# Shaping a minibinder against a phosphate transporter's binding protein

An arginine on a loop of the target meets the binder in two ways, pairing with an acidic side chain while resting against an aromatic ring. It belongs to the phosphate ABC transporter substrate-binding protein from Pseudoalteromonas, and the sequence used here may be one domain of that protein.

Target sequence: MKNFTKAIFLFSFIIPTSFAQENIWVITQKLSSEIKLSKQEVRQIYLGININLTDTITSSATTLSSSHQIRSIFNAQVIGLTESRLQSYWAHMRFSGRTKPPKEYPTINSLLKHLEATKGSIGYVPADTELPDNLIVIYPEN

The starting design, a helical minibinder of 91 residues: SEAENKEQVKELLFHYKAAKKTRKAYEKALKDDDSSDAEVESARIDYELAYDVLSGYAKKYKKAADKSDDDYDAMKKLRKLIKKAFKFLNS

Predicted complex (target, then binder):
């Protein structure tokens, strides 16, 4: 008897393309109370309407540099605006002496370092990003 | 402080005017037979953005004003403008 039949079980694992890159976590430092934000609250913070996260800590938005692919995904999925519309919004705010745009960071690692160092700072990363222990996901709510 | 109330009035008035202007532009684009679908969609997005920003500031300043016993002239102006903003948002 010859043989053994090598049954190669091809497990066709269809990985949806780009789904990990399309899911975004909004994150902040752990605070004394649990924080979850709605999509509208995140949008308003990123449009310059800061909220109190605690009695003493006010939100401050951060973003990635305008060339970063994750920024375009975040703007479209969470803010609901194109990069050009957001740039026009902030140009109008700056011309009128209004609030400043979110501070920009060139890399995810530099953004994470700032979030770790600054209570109330809010940022975003791809879902599945390995987070430092003192950062939590505040959007999506689940 | 009265200085804070004056800045809040300036901020809210700025966003109130932006929401009025963008709503007017959107209504004009809807009525204009020469407006493309893209022009109408662009005006809609601009209006919805300005509406959402005005709503956020009106709610924030109403919450602060409701907690305050201040009777500065600037606070009186702020309360009137908040009322005007909510009337606009609900119209």

Binder helix 1 faces that arginine, R98, along with target H92, M93 and S96. Helix 2 runs past target R85, across a hydrophobic patch of L47, I49, L81 and Y89, and alongside the polar Q40, R43 and Q44.

Each trial makes one substitution in the template, meaning the best design so far. All structures and changes in binding described here are computed, not measured.

## Trial 1: D52->E

Binder D52, on helix 2, forms a salt bridge with target R43 and hydrogen bonds with Q40 and Q44. Compared with the template, D52->E is predicted to bind worse.

Glutamate holds on to R43 and Q44 but loses Q40, and binder F14, S42 and V53 also give up contacts. The charge is unchanged, so the extra length probably fits this polar cluster poorly.

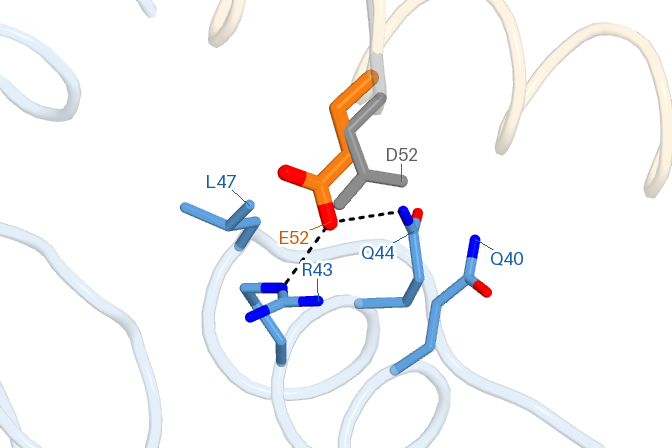
D52->E beside target Q40, R43, Q44 and L47, with the old side chain gray, the new one orange and target residues blue. Dashes in these pictures mark polar contacts in a single prediction; only those that persist from model to model count as bonds in the text.

## Trial 2: F14->Y

Binder F14, on helix 1, rests against target H92, M93, S96 and R98. The F14->Y variant's predicted affinity is about the same, and the template keeps phenylalanine.

The tyrosine only grazes H92. The contacts do not explain why losing this packing costs so little.

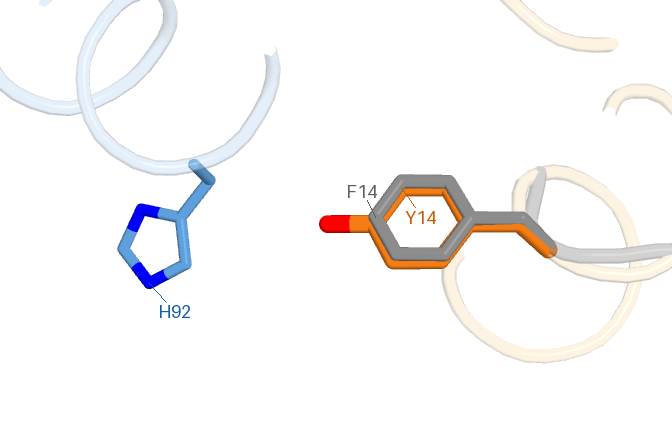
F14->Y near target H92, with the old binder laid onto the new pose.

## Trial 3: S42->D

Binder S42, on helix 2, hydrogen-bonds to target R85, partly through the backbone. The prediction marks S42->D as a better binder, and it becomes the template.

A salt bridge to R85 replaces the hydrogen bonds. A carboxylate likely suits the positive guanidinium group better than a neutral hydroxyl does.

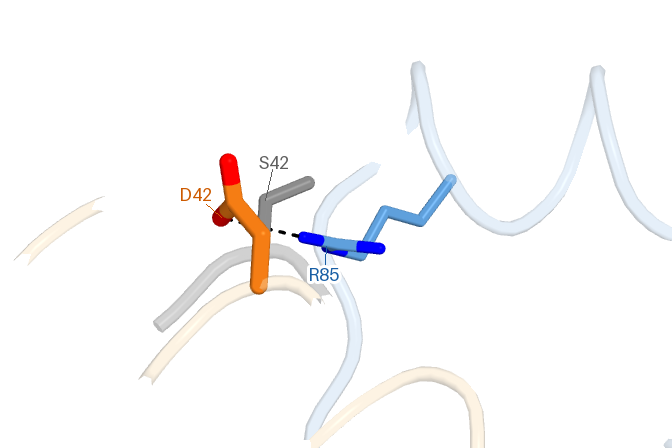
S42->D beside target R85.

## Trial 4: D46->Y

One helical turn along, binder D46 also forms a salt bridge with target R85. Once D46->Y is introduced, the design is predicted to bind far more weakly, so D46 stays.

Tyrosine lies against the arginine but cannot offset its charge. Packing appears to be a poor exchange for the ion pair.

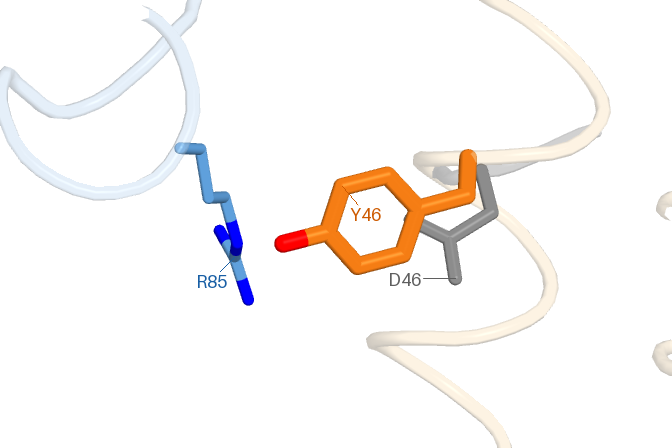
D46->Y beside target R85.

## Trial 5: V53->N

Binder V53, on helix 2, sits among target L47, I49 and Y89. The computed change in binding for V53->N is a large decrease, and valine is retained.

The variant cannot be placed reliably on the target, so its contacts are unknown. A plausible cause is that an amide must shed water to enter this greasy patch and finds little to bond with there.

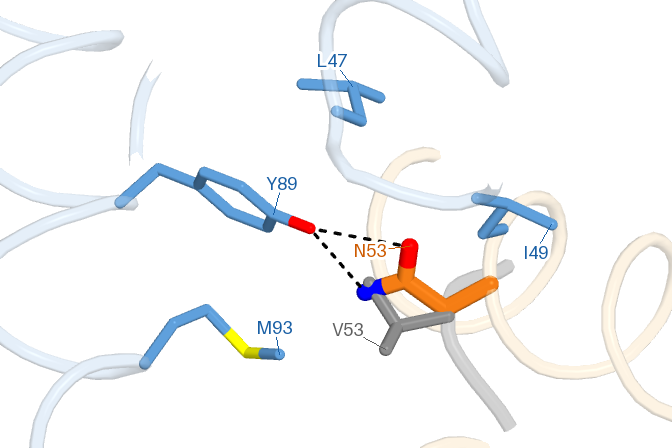
V53->N with target L47, I49, Y89 and M93.

## Trial 6: E11->L

Binder E11, on helix 1, lies along target R98 and forms a salt bridge with it. Against the template, E11->L comes out worse in predicted binding and is dropped.

Leucine still touches R98, which points to the missing charge as the likely cost.

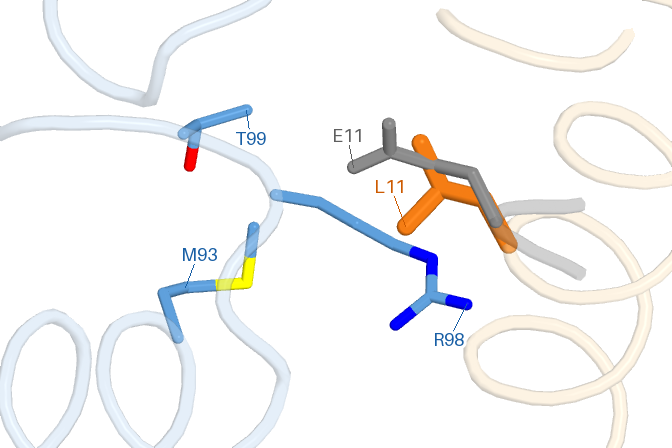
E11->L with target M93, R98 and T99.

## Trial 7: E7->S

In the current template, binder E7 on helix 1 also makes a salt bridge to target R98. The E7->S variant's modelled affinity decreases, so E7 remains.

Serine offers R98 a hydrogen bond, apparently a weaker attraction than the ion pair it replaces.

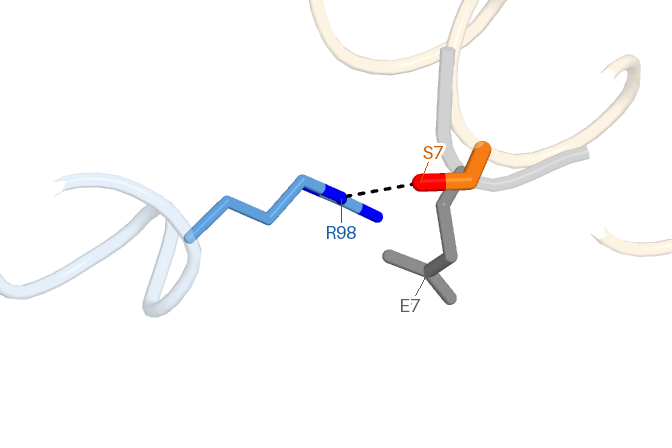
E7->S beside target R98.

## Trial 8: K10->D

Binder K10, on helix 1, has no lasting contact with the target. K10->D is expected to make a better binder, and it joins S42->D in the template.

The new aspartate forms a salt bridge with target R98. Removing a positive charge near that arginine may help too, although this substitution cannot separate the two effects.

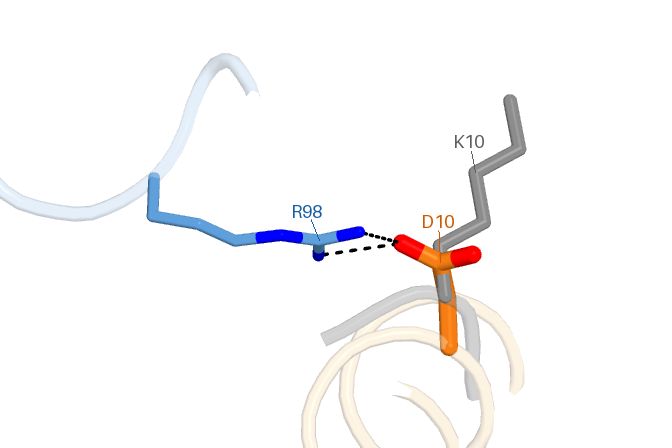
K10->D beside target R98.

## Trial 9: F14->K

The ring of binder F14 still lies against target H92, M93, S96 and R98. With F14->K in place, predicted binding becomes far weaker, and the template is unchanged.

Lysine gives up that packing and brings a positive charge close to R98, both probably costly. Elsewhere, binder V53 loses target L47, and binder Y57 moves its hydrogen bond from the target's G48 backbone to T99.

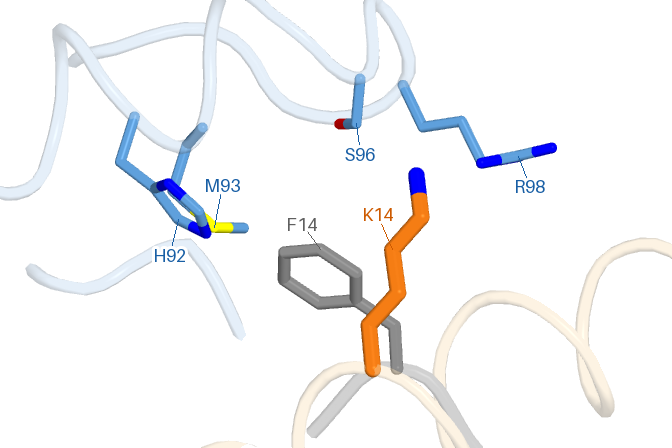
F14->K among target H92, M93, S96 and R98.

## Trial 10: F14->Y

Tyrosine is tried again, now in a template carrying D10 and D42, where binder F14 touches the same target residues as before. The predicted effect of F14->Y is a large decrease in binding, so F14 stays.

Tyrosine contacts target M93, S96 and R98 and hydrogen-bonds to S96, but loses H92. The contacts do not clearly explain the contrast with trial 2. A substitution that is neutral in one template need not be neutral in another.

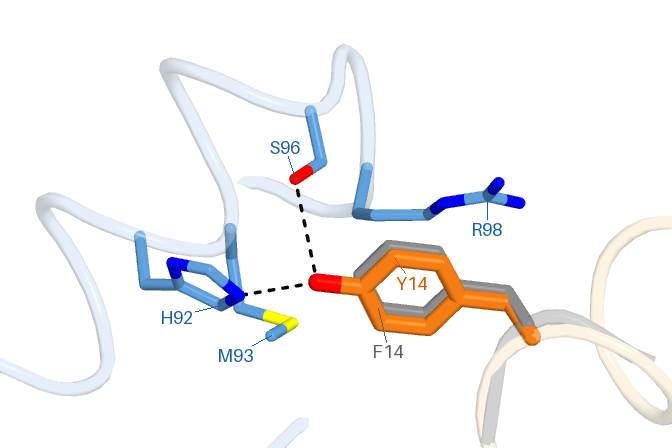
F14->Y among target H92, M93, S96 and R98.

## Trial 11: G56->N

Binder G56, on helix 2, just brushes target Q44 and I49. Relative to the template, G56->N is predicted to bind far worse and is discarded.

Asparagine presses against both residues, but the binder shifts. Its F14 loses target M93, and its D52 loses the hydrogen bond to Q40 and the backbone hydrogen bond to Q44. Glycine probably permits a close approach that the larger side chain obstructs.

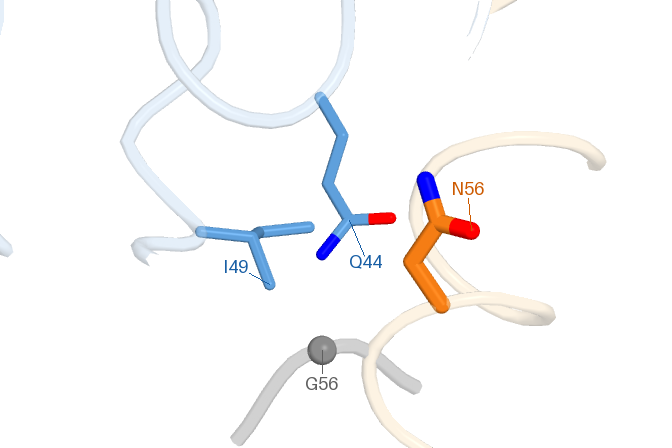
G56->N beside target Q44 and I49.

## Trial 12: K60->Q

Binder K60, on helix 2, hydrogen-bonds to the backbone of target N50. The K60->Q variant's computed affinity falls, and lysine is kept.

Glutamine also bonds to that backbone, and binder D42 gains a backbone hydrogen bond to target R85. The contacts leave the loss unexplained, though a charged donor may bond more strongly than a neutral one.

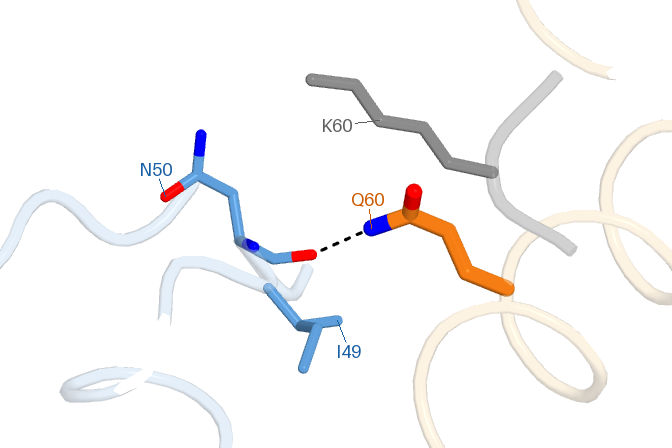
K60->Q beside target I49 and N50.

## Trial 13: E11->L

Binder E11 now shares target R98 with D10, each in a salt bridge. In this setting E11->L is again predicted to make a worse binder, and E11 remains.

Leucine only skims target M93, S96 and T99. Binder E7 pairs with R98 as D10 lets go, while binder F14 exchanges target S96 and R98 for F95. The neighbouring acids seem unable to make up for the missing glutamate.

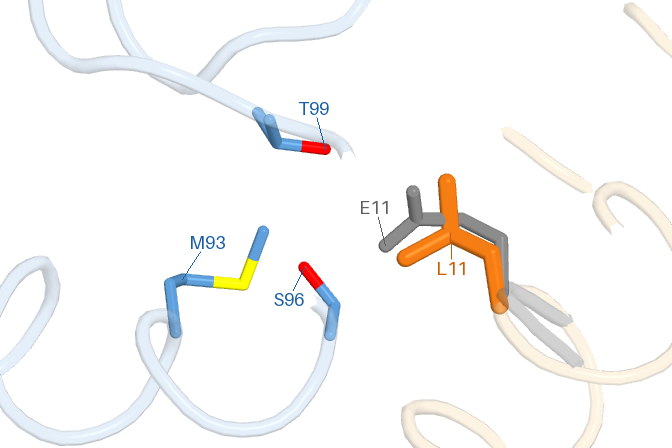
E11->L near target M93, S96 and T99, with the old binder laid onto the new pose.

## Trial 14: K87->D

Binder K87, on helix 3, makes no persistent target contact. Once K87->D is introduced, predicted binding is neither tighter nor weaker, and the substitution is not adopted.

Aspartate does not engage the target either. Comparison with trial 8 suggests that this charge reversal helps only when a partner is within reach.

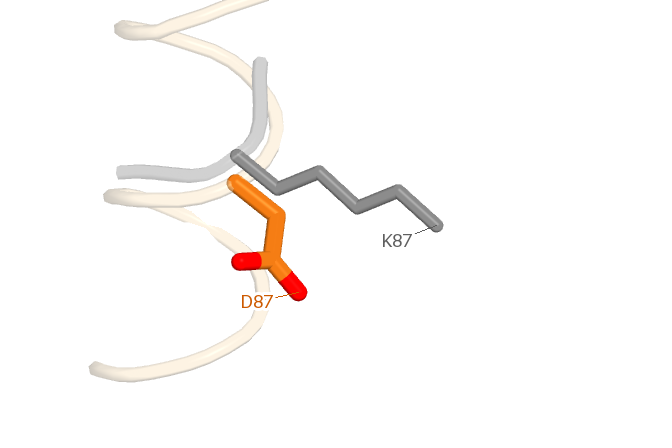
K87->D, with no target residue close enough to be drawn.

## Trial 15: F14->V

This substitution puts a small branched side chain where binder F14 meets target H92, M93, S96 and R98. The modelled change in binding is a large decrease, so the template stands.

Valine makes no stable contact, binder D10 loses its salt bridge to target R98, and binder V53 loses target L47. Hydrophobic character is apparently insufficient without the ring's reach and shape.

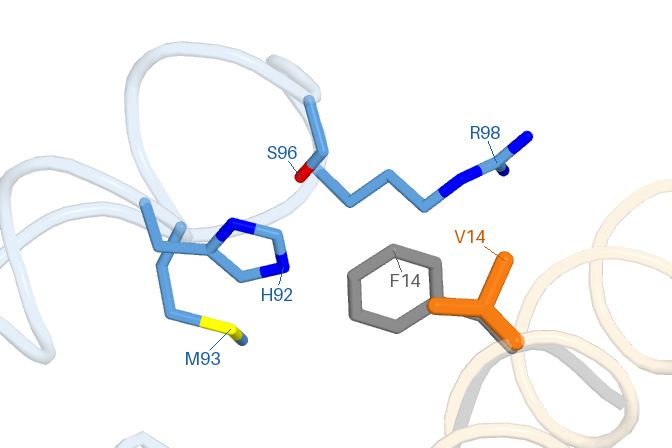
F14->V with target H92, M93, S96 and R98.

## Trial 16: K59->R

Binder K59, on helix 2, lightly touches target Q40. K59->R is roughly equivalent to the template in predicted binding and is not carried forward.

Arginine makes only glancing contact with target Q40 and Q44, probably too little to matter.

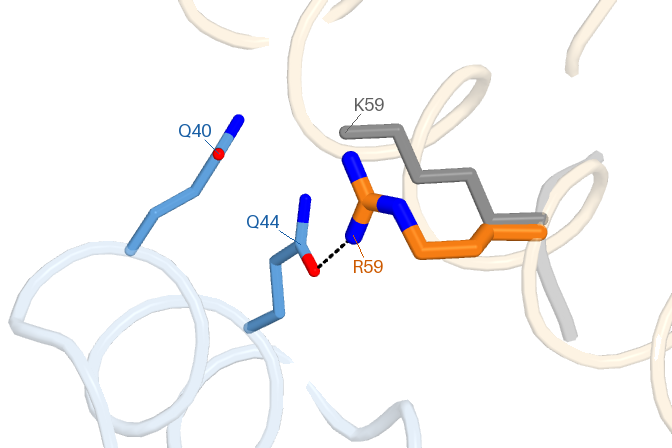
K59->R near target Q40 and Q44.

## The final design

The best design overall: SEAENKEQVDELLFHYKAAKKTRKAYEKALKDDDSSDAEVEDARIDYELAYDVLSGYAKKYKKAADKSDDDYDAMKKLRKLIKKAFKFLNS

It carries S42->D and K10->D, has a confidently modelled interface, and is predicted to bind far better than the starting design.

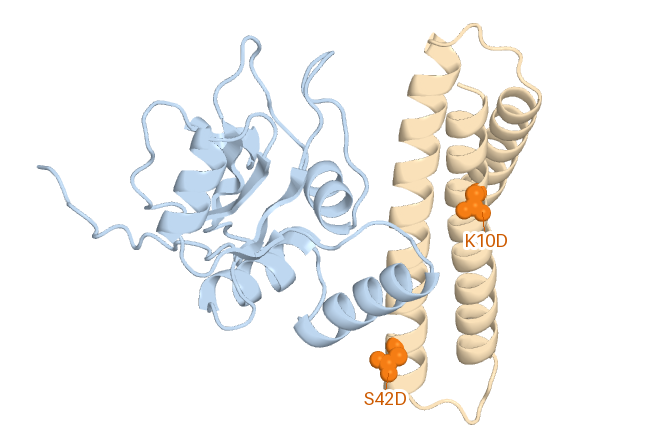
The final complex, with the target pale blue, the binder pale orange and the substituted side chains D10 and D42 as orange spheres.

## What this target wants from a binder

The predictions favor acidic side chains around two target arginines: binder D42 and D46 at R85, and binder D10 and E11 at R98. Binder E7 is also preferred to serine, although its salt bridge appears only in some models.

They also favor well-fitted nonpolar packing, with phenylalanine at binder position 14 against target H92, M93, S96 and R98, and valine at 53 against target L47, I49 and Y89. Binder H15, I45, L49 and Y57 add packing but remain untested. Along helix 2, the preferred residues among those tried are the short aspartate at 52, glycine at 56 and lysine at 60.

Predicted binding suffers when an acid facing an arginine is made neutral, when position 14 becomes small or positive, or when asparagine enters the hydrophobic patch or the close approach at 56. Even tyrosine at 14 is neutral at best. The substitutions at binder positions 59 and 87, at the edge of the interface or beyond it, make little predicted difference.